Biochemist: A tyrosine on one of the target's helices lies at the heart of this site, among lysines and an arginine. The target is a HEPN domain-containing protein, or possibly one domain of it, and the binder is an 83-residue minibinder.

Target: MAKDYKACPELLDADLAKVMKKVSYAVERAKVLNSPHEGYAYIFASMEQLWKGVTDPAASSTKPLHDGLNLSGAAVRYVLDLTTLSHLPGEDDLQVALDAVEQEVRKATLKHKPMVSGFEAYGVIAEEVDELWELVRPDEGRTRMAQTEALQVAAMGVRYVLDVVGVD

Starting binder: SKEKEKAVVEEFLDKFEELVDKHLKDKDDKKKAKKAAKDLKKAGGLTVKEVGPILYDAAYQAGNDDLLKGFFDLAEEAEAAAQ

The two are predicted to dock like this:
Amino acid sequence: MAKDYKACPELLDADLAKVMKKVSYAVERAKVLNSPHEGYAYIFASMEQLWKGVTDPAASSTKPLHDGLNLSGAAVRYVLDLTTLSHLPGEDDLQVALDAVEQEVRKATLKHKPMVSGFEAYGVIAEEVDELWELVRPDEGRTRMAQTEALQVAAMGVRYVLDVVGVD
Amino acid sequence: SKEKEKAVVEEFLDKFEELVDKHLKDKDDKKKAKKAAKDLKKAGGLTVKEVGPILYDAAYQAGNDDLLKGFFDLAEEAEAAAQ
């Protein structure tokens, strides 16, 4: 493959910086969330849009990029609006959240093979979204555990862009 | 500086309209996407940080790959110039 992030960490650094910047725009576009159920629904709707793009042969060629960025943006919005981030004095919440997503992406890249298709990406994303639901349903959607699951959802959206869609 | 920021924003908005003209073909689609930039020019007094997300939304709604990719490049350039 032309892109092997395990073998070339500098390539991952460059591509991840590009994707995270694009995610920041998606976060700024995303609606402010008022409750964990609303946050879950927004993330789930974003995942459904990604599935529609994967399965629709008539879908716009731009849709996969939008869907990955919007999913990650929705999950970051969840973290920002519904959970508490620990950060150093002078750091802003958005940058702390984006850095946390980046760390989740790096962990996943070390542990797993690249996603090979939109179908695989959807399955991986759906697993993380289900795990978030299992925390939202019993009213644990504002906890550190829910924050971690939302960060993992965001990371899988970023991995979809890196591995399947392409950063350019 | 405030004067530098104003000049950077004006160039960002102008270049966004040029990018729209370059990549969109339908006259009504062009007009719709450019409206965001025209409204921001009329409002004035905005920073790159404030205009970027609004232009992103316009590029996103247009549904054109080249426009969206061009917007990201343009936004990166504008953010660097504003520092």

How do they meet?

Structural biologist: Every structure and binding effect here is computed, not measured. The binder's third and fourth helices lie against the target helix carrying that tyrosine, Y25, along with K21, K22, E28 and R29. They also reach a second target helix bearing T62, H66, L69 and N70. Each design is compared with the incumbent, the best one so far.

Biochemist: What happens with D65S and F72E, both in the binder's fourth helix?

Structural biologist: That design comes out behind in the prediction, with no reliable placement on the target. Binder D65 originally hydrogen-bonds to the backbone of target T62, while F72 rests against target K22, Y25 and L69. Serine shortens the first side chain and glutamate puts a charge on a largely nonpolar patch. Either could be responsible.

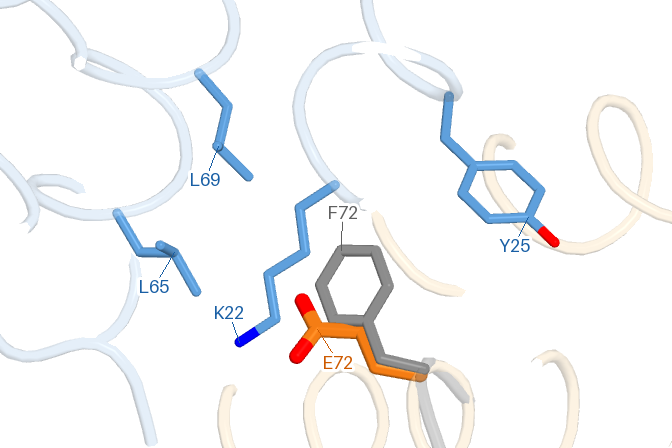
F72E is overlaid on the earlier pose near target K22, Y25, L65 and L69, with the old side chain gray, the new one orange and target residues blue. Here and below, any dashes link polar atoms that lie close in one sampled model; the text follows the consensus of the predictions, so the two can differ.

Biochemist: And G63H, in the loop between those binder helices?

Structural biologist: It is predicted to be neutral. Neither glycine nor histidine makes a lasting contact with the target. Binder D57 stops packing against target R29, at no evident cost, and the starting design remains the incumbent.

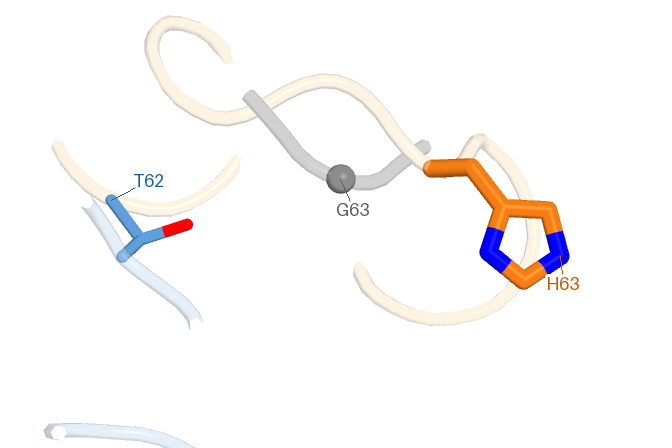
G63H is shown with target T62.

Biochemist: How does L68K in the fourth helix fare?

Structural biologist: It scores below the incumbent. The leucine lies against target H66, whereas the lysine design has no dependable pose. A flexible, charged side chain is probably a poor substitute for a nonpolar one against that ring.

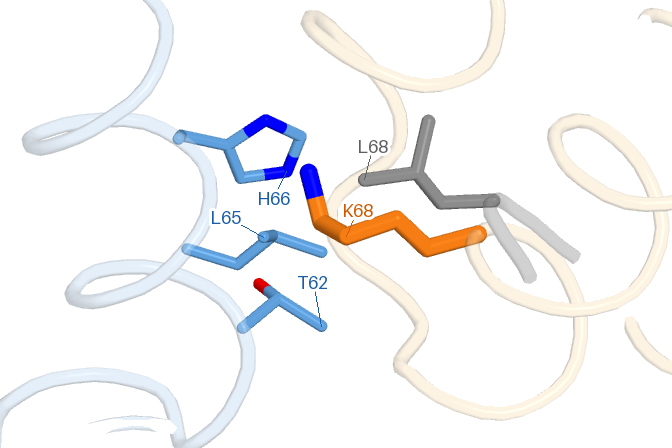
L68K is superimposed on the earlier pose beside target T62, L65 and H66.

Biochemist: What about E79L, near the end of that helix?

Structural biologist: It is predicted to weaken binding. The glutamate forms a salt bridge with target K21 and a hydrogen bond with target Y25. Leucine can provide neither, which may explain why the complex becomes uncertain.

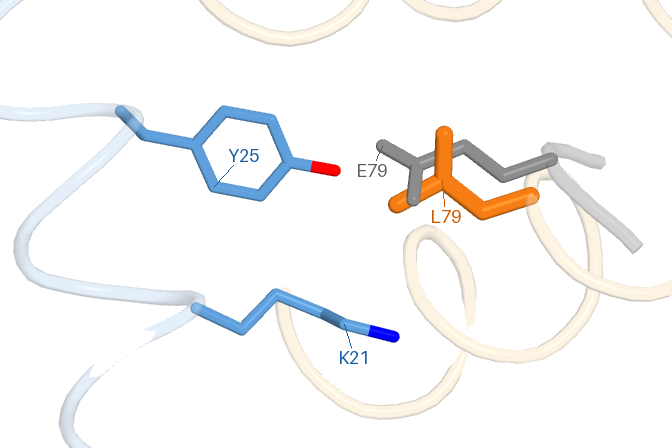
E79L is shown with target K21 and Y25.

Biochemist: And A75G, one turn earlier?

Structural biologist: The modelled interface deteriorates, and no convincing pose emerges. The alanine's methyl group touches target Y25. Glycine removes it and also tends to destabilize helices, so the cost could lie in packing, folding or both.

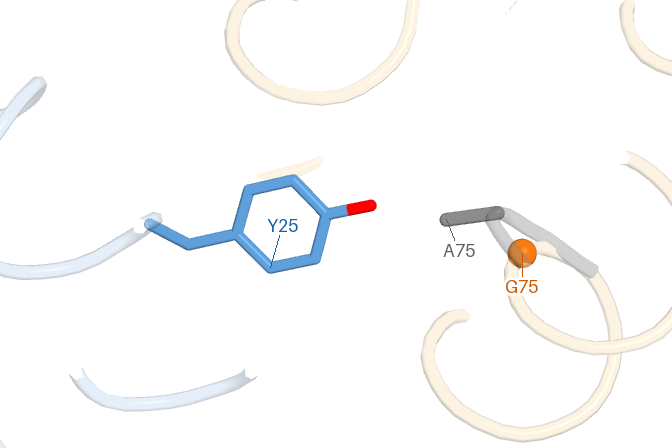
A75G is shown next to target Y25.

Biochemist: What does Y60W do in the third helix?

Structural biologist: It comes out level in the prediction. The tyrosine lies against target R29, H66 and N70 and hydrogen-bonds to N70. Tryptophan keeps the packing with R29 and N70 but loses the rest, while binder D65 gains a hydrogen bond to target S60. The changes may offset each other, and tyrosine stays.

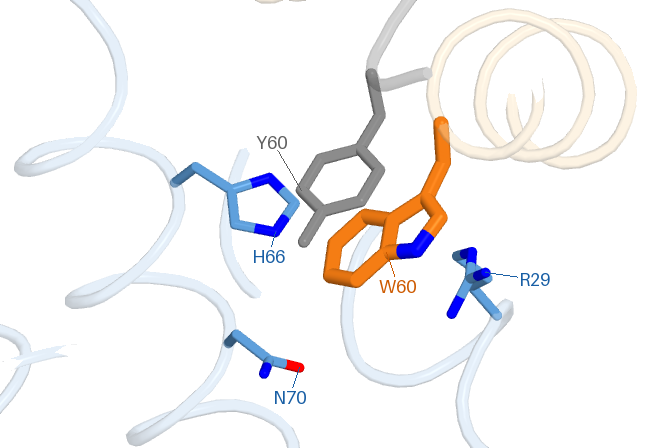
Y60W is shown among target R29, H66 and N70.

Biochemist: How about D57N in the third helix together with F72Y?

Structural biologist: The pair is predicted to be beneficial and becomes the incumbent. Asparagine still leans on target R29, but without aspartate's salt bridge. Tyrosine keeps phenylalanine's contact with target K22 and loses those with Y25 and L69. These losses don't explain the gain, and neither mutation can take the credit alone.

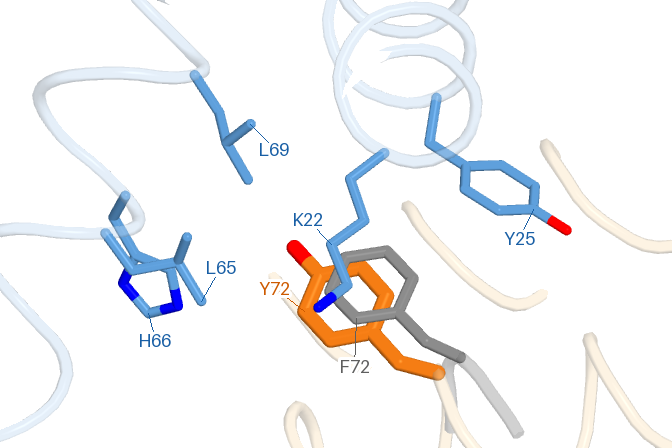
F72Y is shown with target K22, Y25, L65, H66 and L69.

Biochemist: Staying in the third helix, what comes of P53K with Y56V?

Structural biologist: That design scores far below the incumbent and cannot be placed with confidence. Binder P53 normally sits against target Y25 and E28, and Y56 against Y25 and R29. A long, charged lysine and a small valine plausibly disrupt the fit around Y25, though their effects can't be separated.

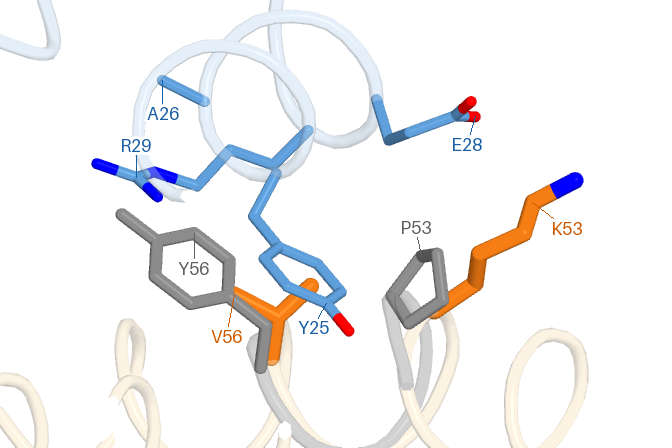
P53K and Y56V are shown with target Y25, A26, E28 and R29.

Biochemist: And P53L combined with F71D in the fourth helix?

Structural biologist: The modelled interface deteriorates sharply, again leaving no trustworthy pose. Like P53, binder F71 touches target Y25. Leucine is bulkier than proline, and aspartate replaces an aromatic surface with a charge. Either might spoil the cradle around that tyrosine.

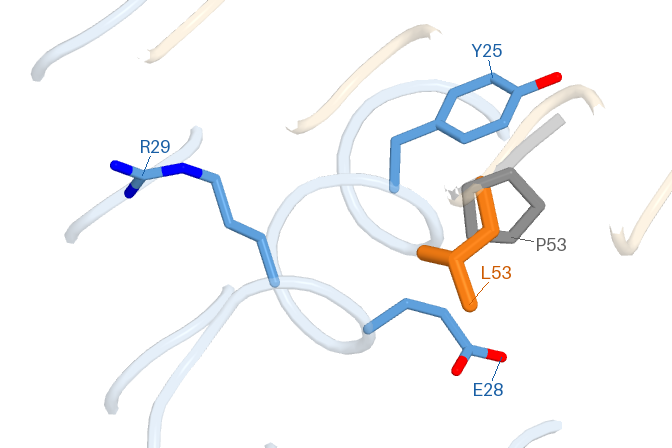
P53L is laid over the earlier pose near target Y25, E28 and R29.

Biochemist: What does the prediction make of A75T?

Structural biologist: It comes out far behind, with the binder's placement uncertain. Threonine brings a branched, polar side chain to where alanine meets target Y25. Since glycine also does poorly, I infer that the position suits something small that favors a helix.

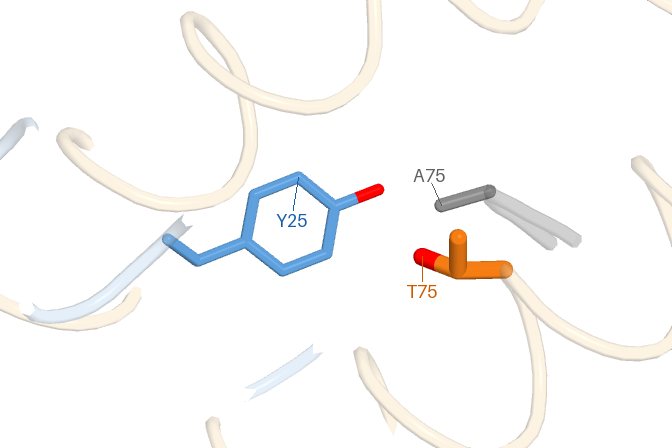
A75T is shown beside target Y25.

Biochemist: And Y72W?

Structural biologist: It is predicted to strengthen binding and is carried forward. Where tyrosine touches only target K22, the larger indole also reaches Y25 and L69. Elsewhere, binder Y56 gains contact with target H66, and binder D65 and K69 hydrogen-bond to target S61, the former through its backbone. The broad ring may seat the binder better across both target helices.

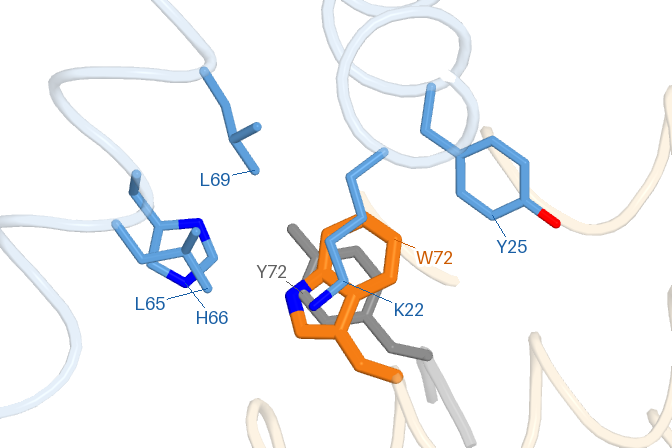
Y72W is shown among target K22, Y25, L65, H66 and L69.

Biochemist: What happens when P53I is paired with W72F?

Structural biologist: The design scores far below the new incumbent. Isoleucine touches target E28 and R29 in place of Y25 and E28, and phenylalanine keeps K22 and L69 but also lets go of Y25. Binder Y56 loses target H66, N57 loses target R29, and D65 loses its bond to the target S61 backbone. The interface seems to loosen broadly, but this design can't apportion the blame.

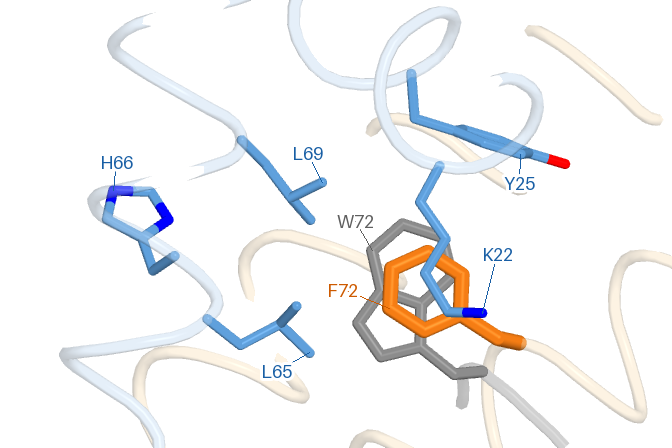
W72F is shown with target K22, Y25, L65, H66 and L69.

Biochemist: How does K69H do, in the binder's fourth helix?

Structural biologist: It is predicted to be deleterious. Histidine still touches target T62, but the lysine's hydrogen bond to target S61 disappears. The shorter, stiffer side chain probably can't reach that loop as well, and lysine stays.

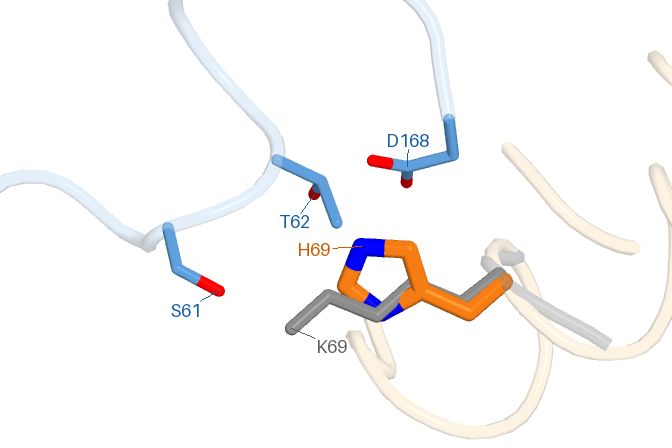
K69H is shown with target S61, T62 and D168.

Biochemist: And Q61V in the binder's third helix?

Structural biologist: It comes out ahead in the prediction and becomes the incumbent. The glutamine only grazes target R29, and valine has no persistent target contact, so direct contacts don't account for the improvement.

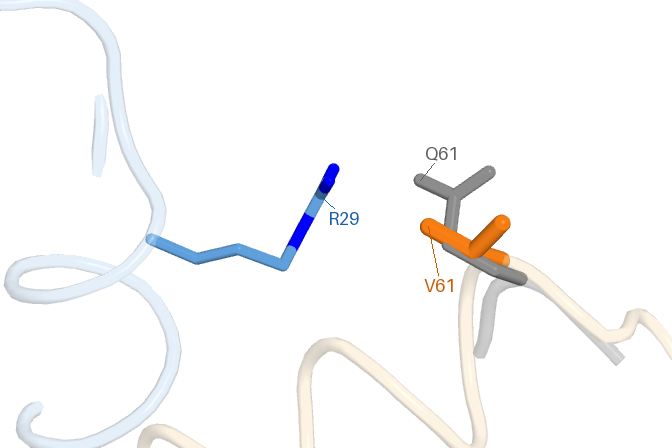
Q61V is shown with target R29.

Biochemist: What about Y56D with E76Y, one in each contacting helix?

Structural biologist: Together they are predicted to weaken binding greatly, and no credible pose results. In the incumbent, binder Y56 nestles among target Y25, A26, R29 and H66, while E76 just brushes target K18. Exchanging a well-packed ring for a short acid is the likelier cause, but the added tyrosine could contribute.

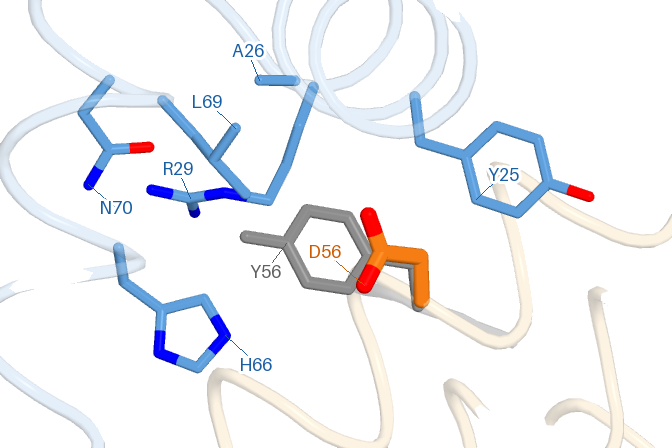
Y56D is overlaid on the earlier pose among target Y25, A26, R29, H66, L69 and N70.

Biochemist: And W72F by itself?

Structural biologist: It comes out far behind in the prediction. Phenylalanine retains the packing with target K22, Y25 and L69, but can't supply the hydrogen bond that tryptophan makes to target H66 in this incumbent. Binder Y56 also loses its contact with H66. This suggests that the indole offers useful bulk and a donor group together.

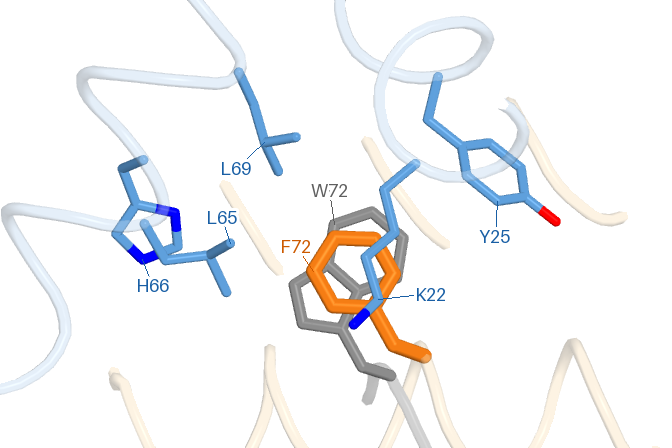
The lone W72F mutation is shown with target K22, Y25, L65, H66 and L69.

Biochemist: How does Y56F compare?

Structural biologist: The modelled interface improves, and the mutation is kept. Phenylalanine holds on to target Y25, R29 and H66, giving up only A26. The tyrosine's hydroxyl has no evident hydrogen-bond partner on the target, so removing it may spare the cost of burying a polar group.

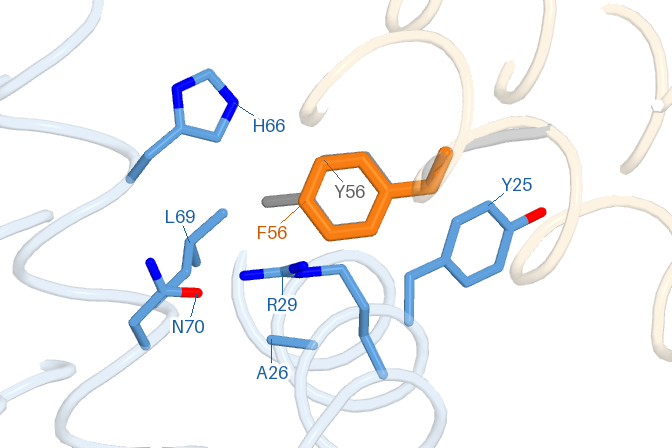
Y56F is shown among target Y25, A26, R29, H66, L69 and N70.

Biochemist: Which design is best overall?

Structural biologist: That last one, which differs from the start by Y56F, D57N, Q61V and F72W. It scores far above the starting design and has a confidently predicted interface.

Final binder: SKEKEKAVVEEFLDKFEELVDKHLKDKDDKKKAKKAAKDLKKAGGLTVKEVGPILFNAAYVAGNDDLLKGFWDLAEEAEAAAQ

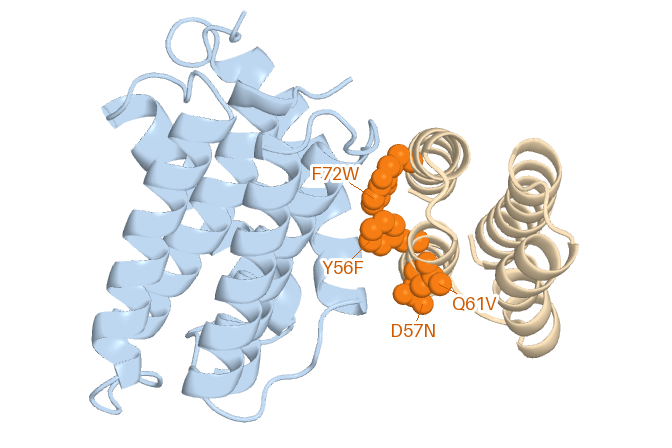
The whole final complex has the target in pale blue, the binder in pale orange and the side chains that differ from the start as orange spheres.

Biochemist: So what does this target want from a binder?

Structural biologist: The predictions favor a close, mostly nonpolar cradle around target Y25, formed by binder P53, F56, F71, W72 and A75. Position 72 does best with tryptophan, which also touches target K22 and hydrogen-bonds to H66. Position 56 prefers phenylalanine to tyrosine, and position 75 wants alanine's small size. Binder L68 covers target H66, and either tyrosine or tryptophan at binder position 60 serves against target R29 and N70.

Around that core, they favor polar side chains with partners. Binder E79 pairs with target K21 and Y25, while binder D65 and K69 hold the target's S60 to T62 stretch. In the final model, binder N57 hydrogen-bonds to target R29 and binder K49 forms a salt bridge with target D92, though neither is tested alone. Valine is favored at binder position 61 for no clear reason.

In the binder, they argue against lysine at 68, histidine at 69, phenylalanine in place of W72, glycine or threonine at 75, and leucine at 79. Replacing P53 or putting acids at 56, 71 or 72 also looks risky, although those changes appear only alongside other mutations.